# Designing a nanobody against a Clostridium DUF1540 protein

The target is a DUF1540 domain-containing protein from Clostridium: MTKLKCDARSCAYNNDYYCCINSIQVGGKEATHKSSTCCDSFAEKTGTISNSNQTPNPHMEIACEATNCVYNEDYKCDASEVRISGDHAGKPRETECATFHYK

The starting nanobody, numbered sequentially along its chain: EVQLQASGGGFVQPGGSLRLSCAASGATLTGGKMGWFRQAPGKEREFVSAIFSGILGIHYYADSVKGRFTISRDNSKNTVYLQMNSLRAEDTATYYCAWTESGSDFYDPDYWGQGTQVTVSS

In silico complex, binder last:
């Protein structure tokens, strides 16, 4: 399980910089830089979408397509901490995994 | 070219069940998610459920269907299923299968299938 902090306050699942769902999918197939990664679970708030858990859960299961990241183990993230950035994001492409590190 | 073929719609009484299928062909879909949206006459299209193609099978539901609908997939057949139980009149809609590529807007899938009608009435 990975500790997650998320700066994307515009996401329906964000509560005070924590994610309210228990798992996320990180995109970035063939990424060589963090700017080519994203949180594909991001959903802009519209009032109708929820798999939300209102209790903060800092320990997450993170699926990740970014196989060039040193923390990627068989499409799962094995980092102890992950930060998702993307203040004011409106879609997944405008977020990124700030923890990404190219092998 | 990606083709999405939805099937399994029909007429059912309240409390009944239906299973929708969405078969993908024409390309190998990776890195994104397959999902279901629905639209009732005079209403905006709304998200129902989605499942990612990755090995963990991460999936989500709209609040209005949580506990009643179950999404699943069979990667060997490039097919996603939506099991709809305890159906209600408000579930009446045209249901669309859709694929959303990595990075794309959650509400604006990149490929859409044909709709399949679900009608719940006594």
């Amino acid at each position: 399980m990975t500790k997650l902090k998320c700066d994307a306050r515009s996401c329906a699942y964000n509560n005070d910089y924590y994610c309210c769902i228990n798992s996320i999918q990180v995109g970035g197939k063939e990424a060589t830089h963090k700017s080519s990664t994203c949180c594909d679970s991001f959903a802009e708030k519209t009032g109708t979408i929820s798999n939300s858990n209102q209790t903060p859960n800092p320990h997450m299961e993170i699926a990740c397509e970014a196989t060039n990241c040193v923390y990627n183990e068989d499409y799962k993230c094995d980092a102890s901490e992950v930060r998702i950035s993307g203040d004011h994001a409106g879609k997944p492409r405008e977020t990124e995994c700030a923890t990404f590190h190219y092998k | 070219e990606v083709q999405l073929q939805a099937s399994g719609g029909g007429f059912v009484q309240p409390g009944g069940s239906l299973r929708l299928s969405c078969a993908a062909s024409g390309a190998t879909l990776t890195g994104g998610k397959m999902g279901w949206f629905r639209q009732a006459p005079g209403k905006e299209r709304e998200f129902v459920s989605a499942i990612f193609s990755g090995i963990l099978g991460i999936h989500y539901y709209a609040d209005s269907v949580k506990g009643r609908f179950t999404i699943s997939r069979d990667n060997s057949k490039n097919t996603v299923y939506l099991q709809m139980n305890s159906l209600r009149a408000e579930d009446t809609a045209t249901y669309y299968c859709a694929w959303t590529e990595s990075g794309s807007d959650f509400y604006d899938p990149d490929y859409w299938g044909q709709g399949t009608q679900v009608t719940v009435s006594s």

All structures and changes in binding here are predicted, not measured.

## The CDR loops around target Gln25 and Asp40

The first candidate carries F52L in CDR2 and is predicted to bind the target about as tightly as the starting design. The binder's Phe52 rests against target Gln25 and Asp40, and leucine reaches both. An aromatic ring therefore seems unnecessary for those contacts. The starting design remains the best design so far.

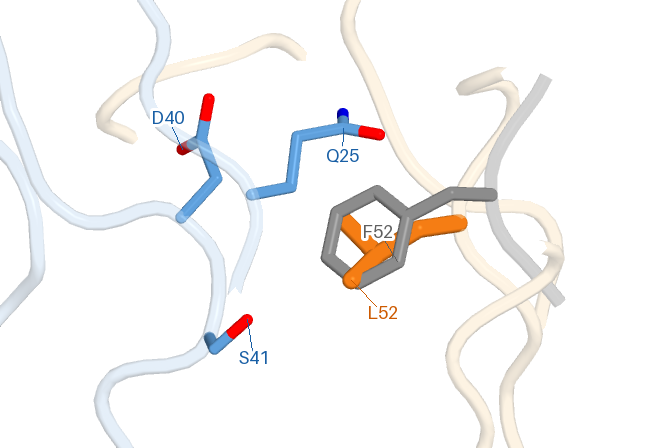
F52L beside target Gln25, Asp40 and Ser41, with the old side chain in gray, the new one in orange and target residues in blue. These views use one predicted model apiece and draw its polar contacts as dashes; the text follows the consensus of the predictions, so the two can differ.

Pairing F52T with Y107R in CDR3 makes for an essentially unchanged binder in the prediction. Thr52 keeps target Gln25 but loses Asp40, which forms a salt bridge with the binder's Lys33. Arg107 still lies against target Ile49, while trading tyrosine's contacts with Thr46 for a hydrogen bond to the Glu44 backbone. Gains and losses may cancel, and neither swap is kept.

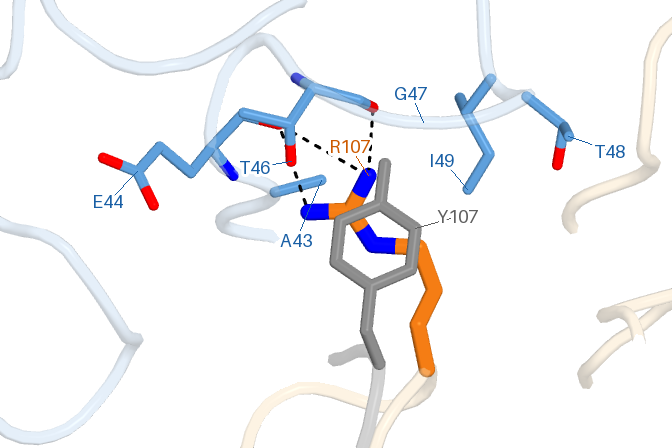
Y107R with target Glu44, Thr46, Ile49 and their neighbors.

Computed affinity after G31L in CDR1 is also about the same. Glycine only grazes target Asp40 and Glu65, and leucine only grazes Lys29, so the added bulk finds little to hold. Binder Lys33 again pairs with target Asp40, but binder Phe106 loses target Ala43 and Ile49. Glycine stays.

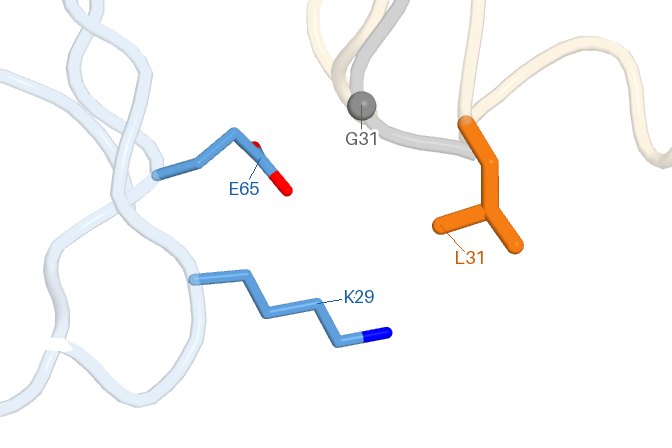
G31L with target Lys29 and Glu65.

Set against the starting design, the F52P variant is predicted to bind more weakly. Proline hardly reaches target Gln25 and loses Asp40, while nearby binder Ile55 leaves target Tyr75. Since leucine and threonine were tolerated, the likely trouble is proline's poor reach or its constraint on the backbone. The swap is dropped.

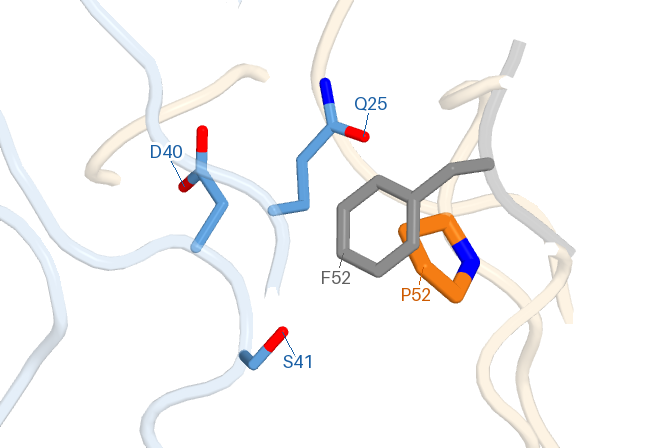
F52P with target Gln25, Asp40 and Ser41.

## CDR3 and the surface around target Gly27

With S102Y in CDR3, the nanobody is predicted to bind more tightly. Ser102 hydrogen-bonds to target Asp40 and, through its backbone, to Arg93. Tyrosine instead lies across target Gly27, Cys38 and Asp40 and hydrogen-bonds to the Gly28 backbone. Glycine leaves the main chain exposed, which plausibly suits a flat ring with a polar tip.

The pose also shifts: binder Lys33 forms its salt bridge with target Asp40, and binder Phe52 and Asp105 gain target Ser41 and Ala43, respectively, while a few other contacts lapse. This becomes the best design so far.

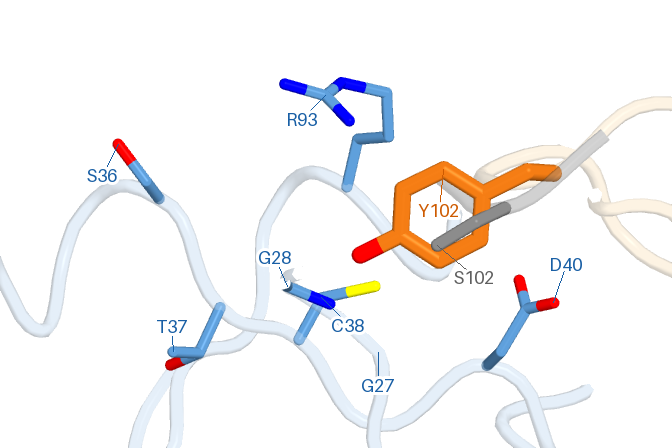
S102Y with target Gly27, Gly28, Cys38, Asp40 and Arg93.

Combining I55L in CDR2 with Y102Q makes for a far worse predicted binder. Ile55 sits against target Tyr75 and makes a backbone hydrogen bond to Glu65, whereas leucine merely brushes Asp74 and Tyr75. Gln102 keeps target Gly27 and Asp40 but loses Cys38 and the Gly28 bond, and the binder's Lys33 salt bridge disappears. Either swap could be responsible, and both are discarded.

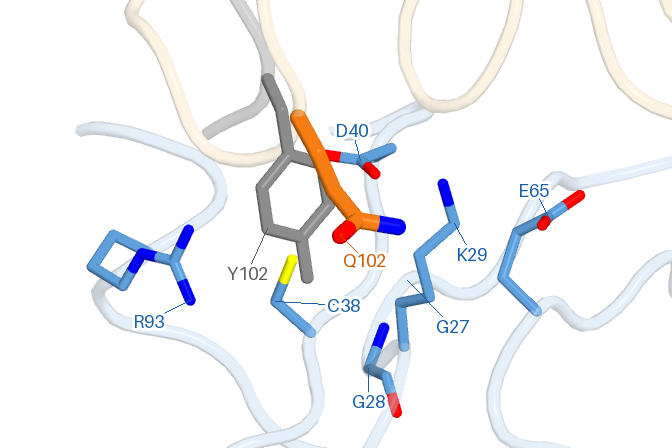
Y102Q with target Gly27, Gly28, Cys38, Asp40 and their neighbors.

Predicted affinity after K33H in CDR1 is much lower. Lysine forms the salt bridge to target Asp40, but with histidine no reliable pose emerges, so new contacts cannot be read. Histidine is shorter and mostly uncharged at neutral pH, which suggests that this pose needs lysine's reach or charge. Lys33 stays.

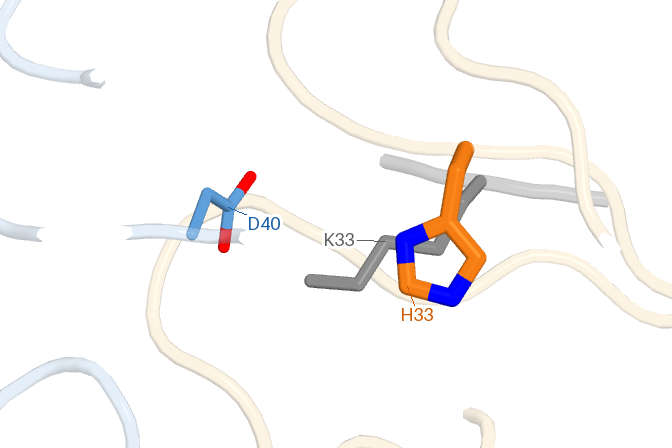
K33H with target Asp40.

Compared with the best design so far, the candidate with Y102A and F106R, both in CDR3, is expected to bind far more weakly. Alanine gives up tyrosine's contacts and scarcely meets target Asp40. Arginine replaces Phe106's packing against target Tyr13 and Ser41 with hydrogen bonds to Tyr13 and the Ser41 backbone. The pose shifts, and binder Leu56, Ile58 and Tyr60 each lose a partner. Removing both rings apparently costs more than the new bonds repay, and the pair is dropped.

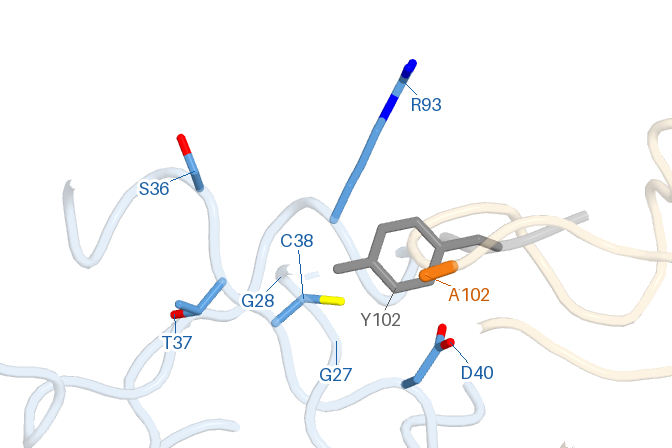
Y102A with target Gly27, Gly28, Cys38 and Asp40.

With Y102H alone, the nanobody is predicted to bind more loosely. Histidine still covers target Gly27 and Asp40, and hydrogen-bonds to Asp40 and, through its backbone, to Arg93. It misses Cys38 and the Gly28 backbone, however. A smaller ring seems unable to span the patch, so tyrosine stays.

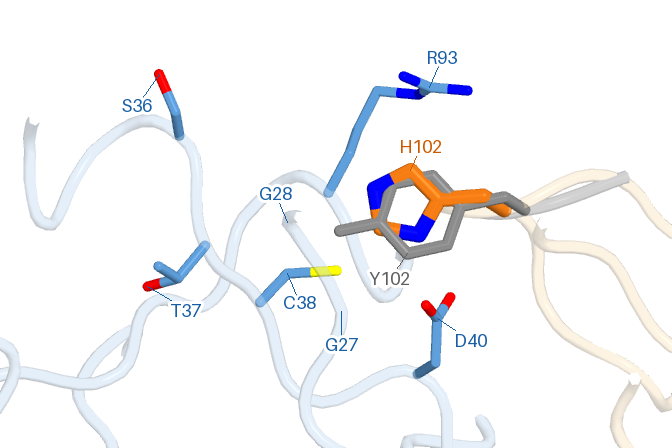
Y102H with target Gly27, Gly28, Cys38, Asp40 and Arg93.

## CDR2 and the patches near target Tyr75 and Tyr13

Together, I55V and Y107H make for a better predicted binder. Valine preserves isoleucine's packing against target Tyr75 and its backbone bond to Glu65. His107 keeps target Ile49 but gives up tyrosine's hydrogen bond to Tyr13 and its contact with Ala43. These contacts do not explain the gain, and neither swap can be credited alone. Both enter the best design so far.

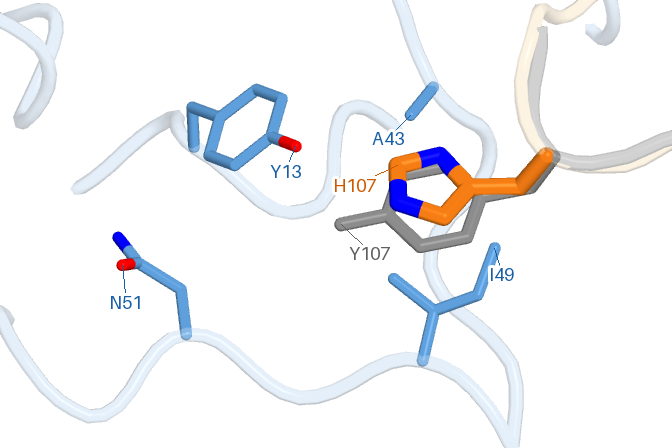
Y107H with target Tyr13, Ala43, Ile49 and Asn51.

Computed affinity following G31P in CDR1 and G54F in CDR2 is much lower. Gly31 lightly touches target Asp40, and Gly54 does the same at Gln25 and Glu65, while neither replacement finds a lasting contact. Binder Val55 loses its backbone bond to target Glu65, and binder Phe106 leaves target Tyr13. Glycine allows backbone shapes that other residues resist, so one or both loops may be distorted. Both glycines stay.

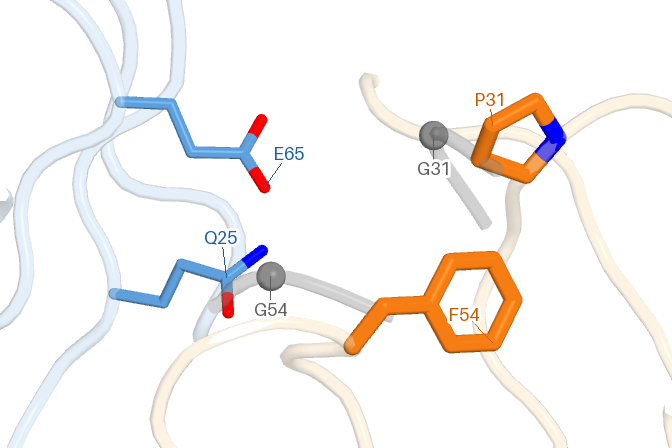
G54F and G31P with target Gln25 and Glu65.

Relative to the best design so far, the variant with L56F and I58T in CDR2 is predicted to bind more weakly. Phe56 retains target Ala63 and Lys76 but exchanges Tyr75 for Glu61. Thr58 keeps only Gln25, losing isoleucine's contacts with target Ile24 and Ala63. A smaller, polar side chain may cover these strand residues poorly, though the phenylalanine could also be at fault. Neither is kept.

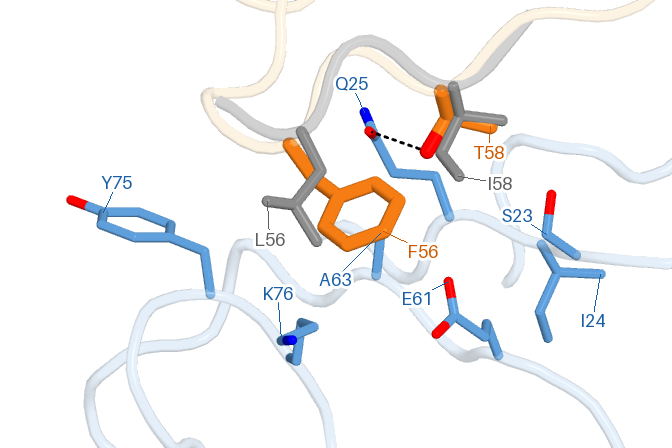
L56F and I58T with target Ile24, Gln25, Glu61, Ala63, Tyr75 and Lys76.

With F106Y in CDR3, the nanobody is predicted to grip the target more tightly. The ring stays against target Ser41, and a hydrogen bond to Tyr13 replaces the packing there. Arginine also bonded to Tyr13 in a candidate that fared badly, although that one lacked the binder's Tyr102 too. The benefit here probably comes from adding a hydroxyl while keeping the ring. This is now the best design so far.

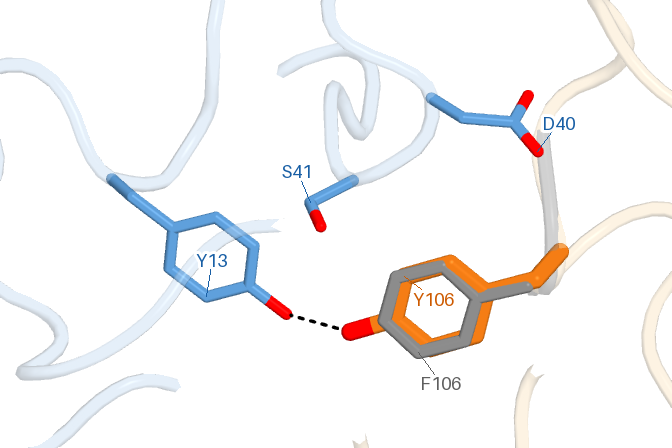
F106Y with target Tyr13, Asp40 and Ser41.

## The surface around target Asp40 and its flanks

On its own, Y102A makes for a worse predicted binder. Tyrosine covers target Gly27, Cys38 and Asp40, bonds to the Gly28 backbone and uses its own backbone to bond to Arg93. Alanine only skims Asp40 and Arg93. Binder Lys33 gains a hydrogen bond to the target Asp40 backbone, apparently too little to compensate. The swap is not kept.

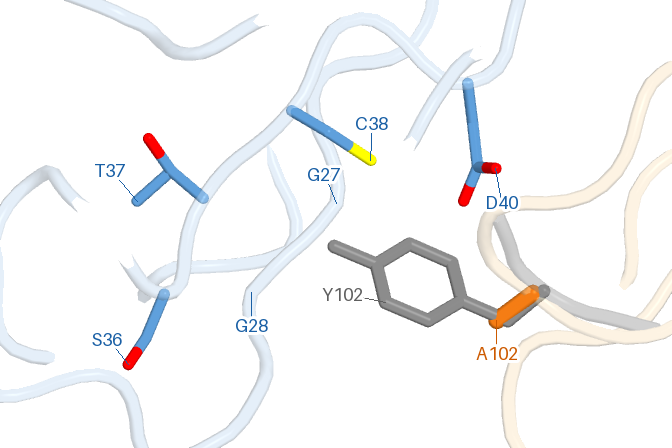
Y102A with target Gly27, Gly28, Cys38, Asp40 and their neighbors.

Predicted affinity after Y102S, which restores the starting residue, is lower as well. Serine hydrogen-bonds to target Asp40 and keeps the backbone bond to Arg93, but leaves Gly27, Gly28 and Cys38 untouched. As with histidine, bonding to Asp40 seems a poor substitute for covering the whole patch. Tyr102 stays.

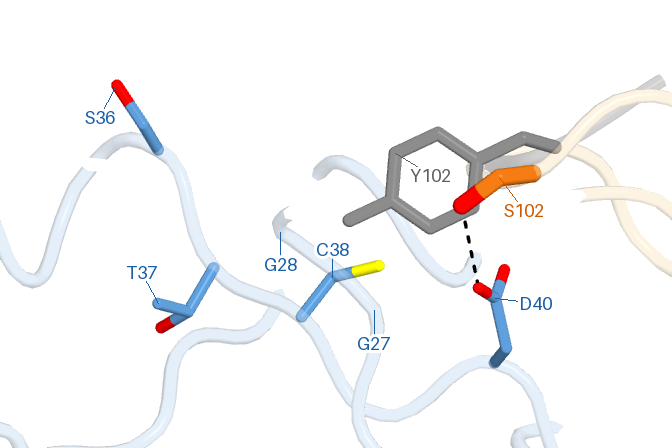
Y102S with target Gly27, Gly28, Cys38 and Asp40.

Next to the best design so far, the variant with G54Q and I58W in CDR2 is expected to bind far more weakly. Gly54 sits at the fringe of target Gln25 and Glu65, and Ile58 rests against Gln25 and Ala63. The variant has no dependable pose, so crowding by the larger side chains is only a guess. Both swaps are discarded.

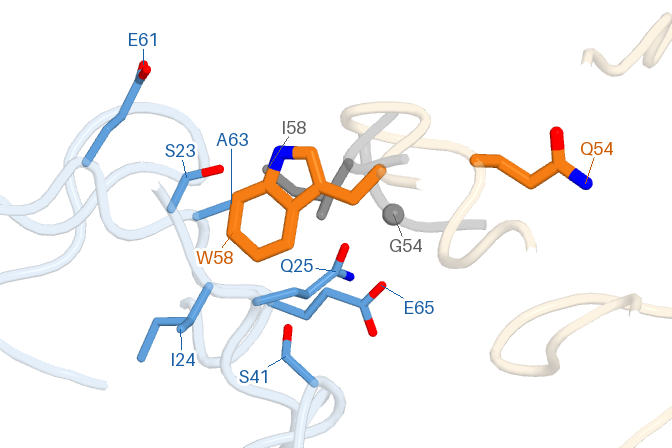
I58W and G54Q with target Gln25, Ala63, Glu65 and their neighbors.

With F52L and the CDR3 swap D105E, the nanobody is predicted to bind much more loosely. Leu52 keeps target Gln25 and Asp40 but loses Ser41. Glu105 retains aspartate's contact with target Ala43 and its bond to the Glu44 backbone, but brings its negative charge close to that of Glu44. Target Asp40 also loses its salt bridge to binder Lys33 and its hydrogen bond to the binder's Gly103 backbone.

Charge repulsion is a plausible cause. F52L was harmless earlier, but that was before Phe52 gained target Ser41, so it cannot be cleared. Neither swap is kept.

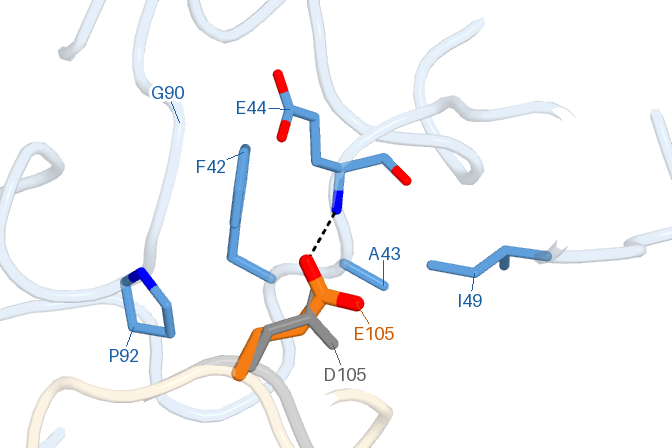
D105E with target Ala43, Glu44 and their neighbors.

## What the target wants from a binder

The best design overall carries I55V, S102Y, F106Y and Y107H. It has a confidently modelled interface and is predicted to bind far better than the starting design.

Its sequence: EVQLQASGGGFVQPGGSLRLSCAASGATLTGGKMGWFRQAPGKEREFVSAIFSGVLGIHYYADSVKGRFTISRDNSKNTVYLQMNSLRAEDTATYYCAWTEYGSDYHDPDYWGQGTQVTVSS

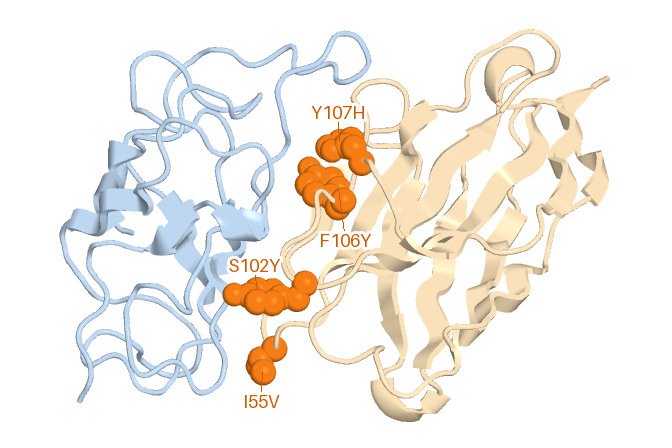
The whole final complex, with the target in pale blue, the binder in pale orange and side chains that differ from the start as orange spheres.

The predictions favor a binder that surrounds target Asp40. Binder Lys33 supplies a positive charge, Gly103 offers backbone hydrogen bonds to target Asp40 and Arg93, and Phe52 covers target Gln25, Asp40 and Ser41. Two CDR3 tyrosines have the clearest support: Tyr102 spans target Gly27 and Cys38 and bonds to the Gly28 backbone, while Tyr106 rests on target Ser41 and bonds to Tyr13.

In CDR2, the predictions favor moderately sized aliphatic side chains: Val55 against target Tyr75, Leu56 against Ala63, Tyr75 and Lys76, and Ile58 against Gln25 and Ala63. Binder His107 meets target Ile49, though its benefit is known only alongside Val55. Framework Tyr60, never varied, contacts target Ile21, Ser23 and Ser41.

The predictions disfavor smaller residues at binder position 102, histidine at 33 and proline at 52. With less certainty, because these swaps came in pairs, they also argue against replacing the binder's Gly54, putting threonine or tryptophan at 58, and lengthening its Asp105 toward target Glu44.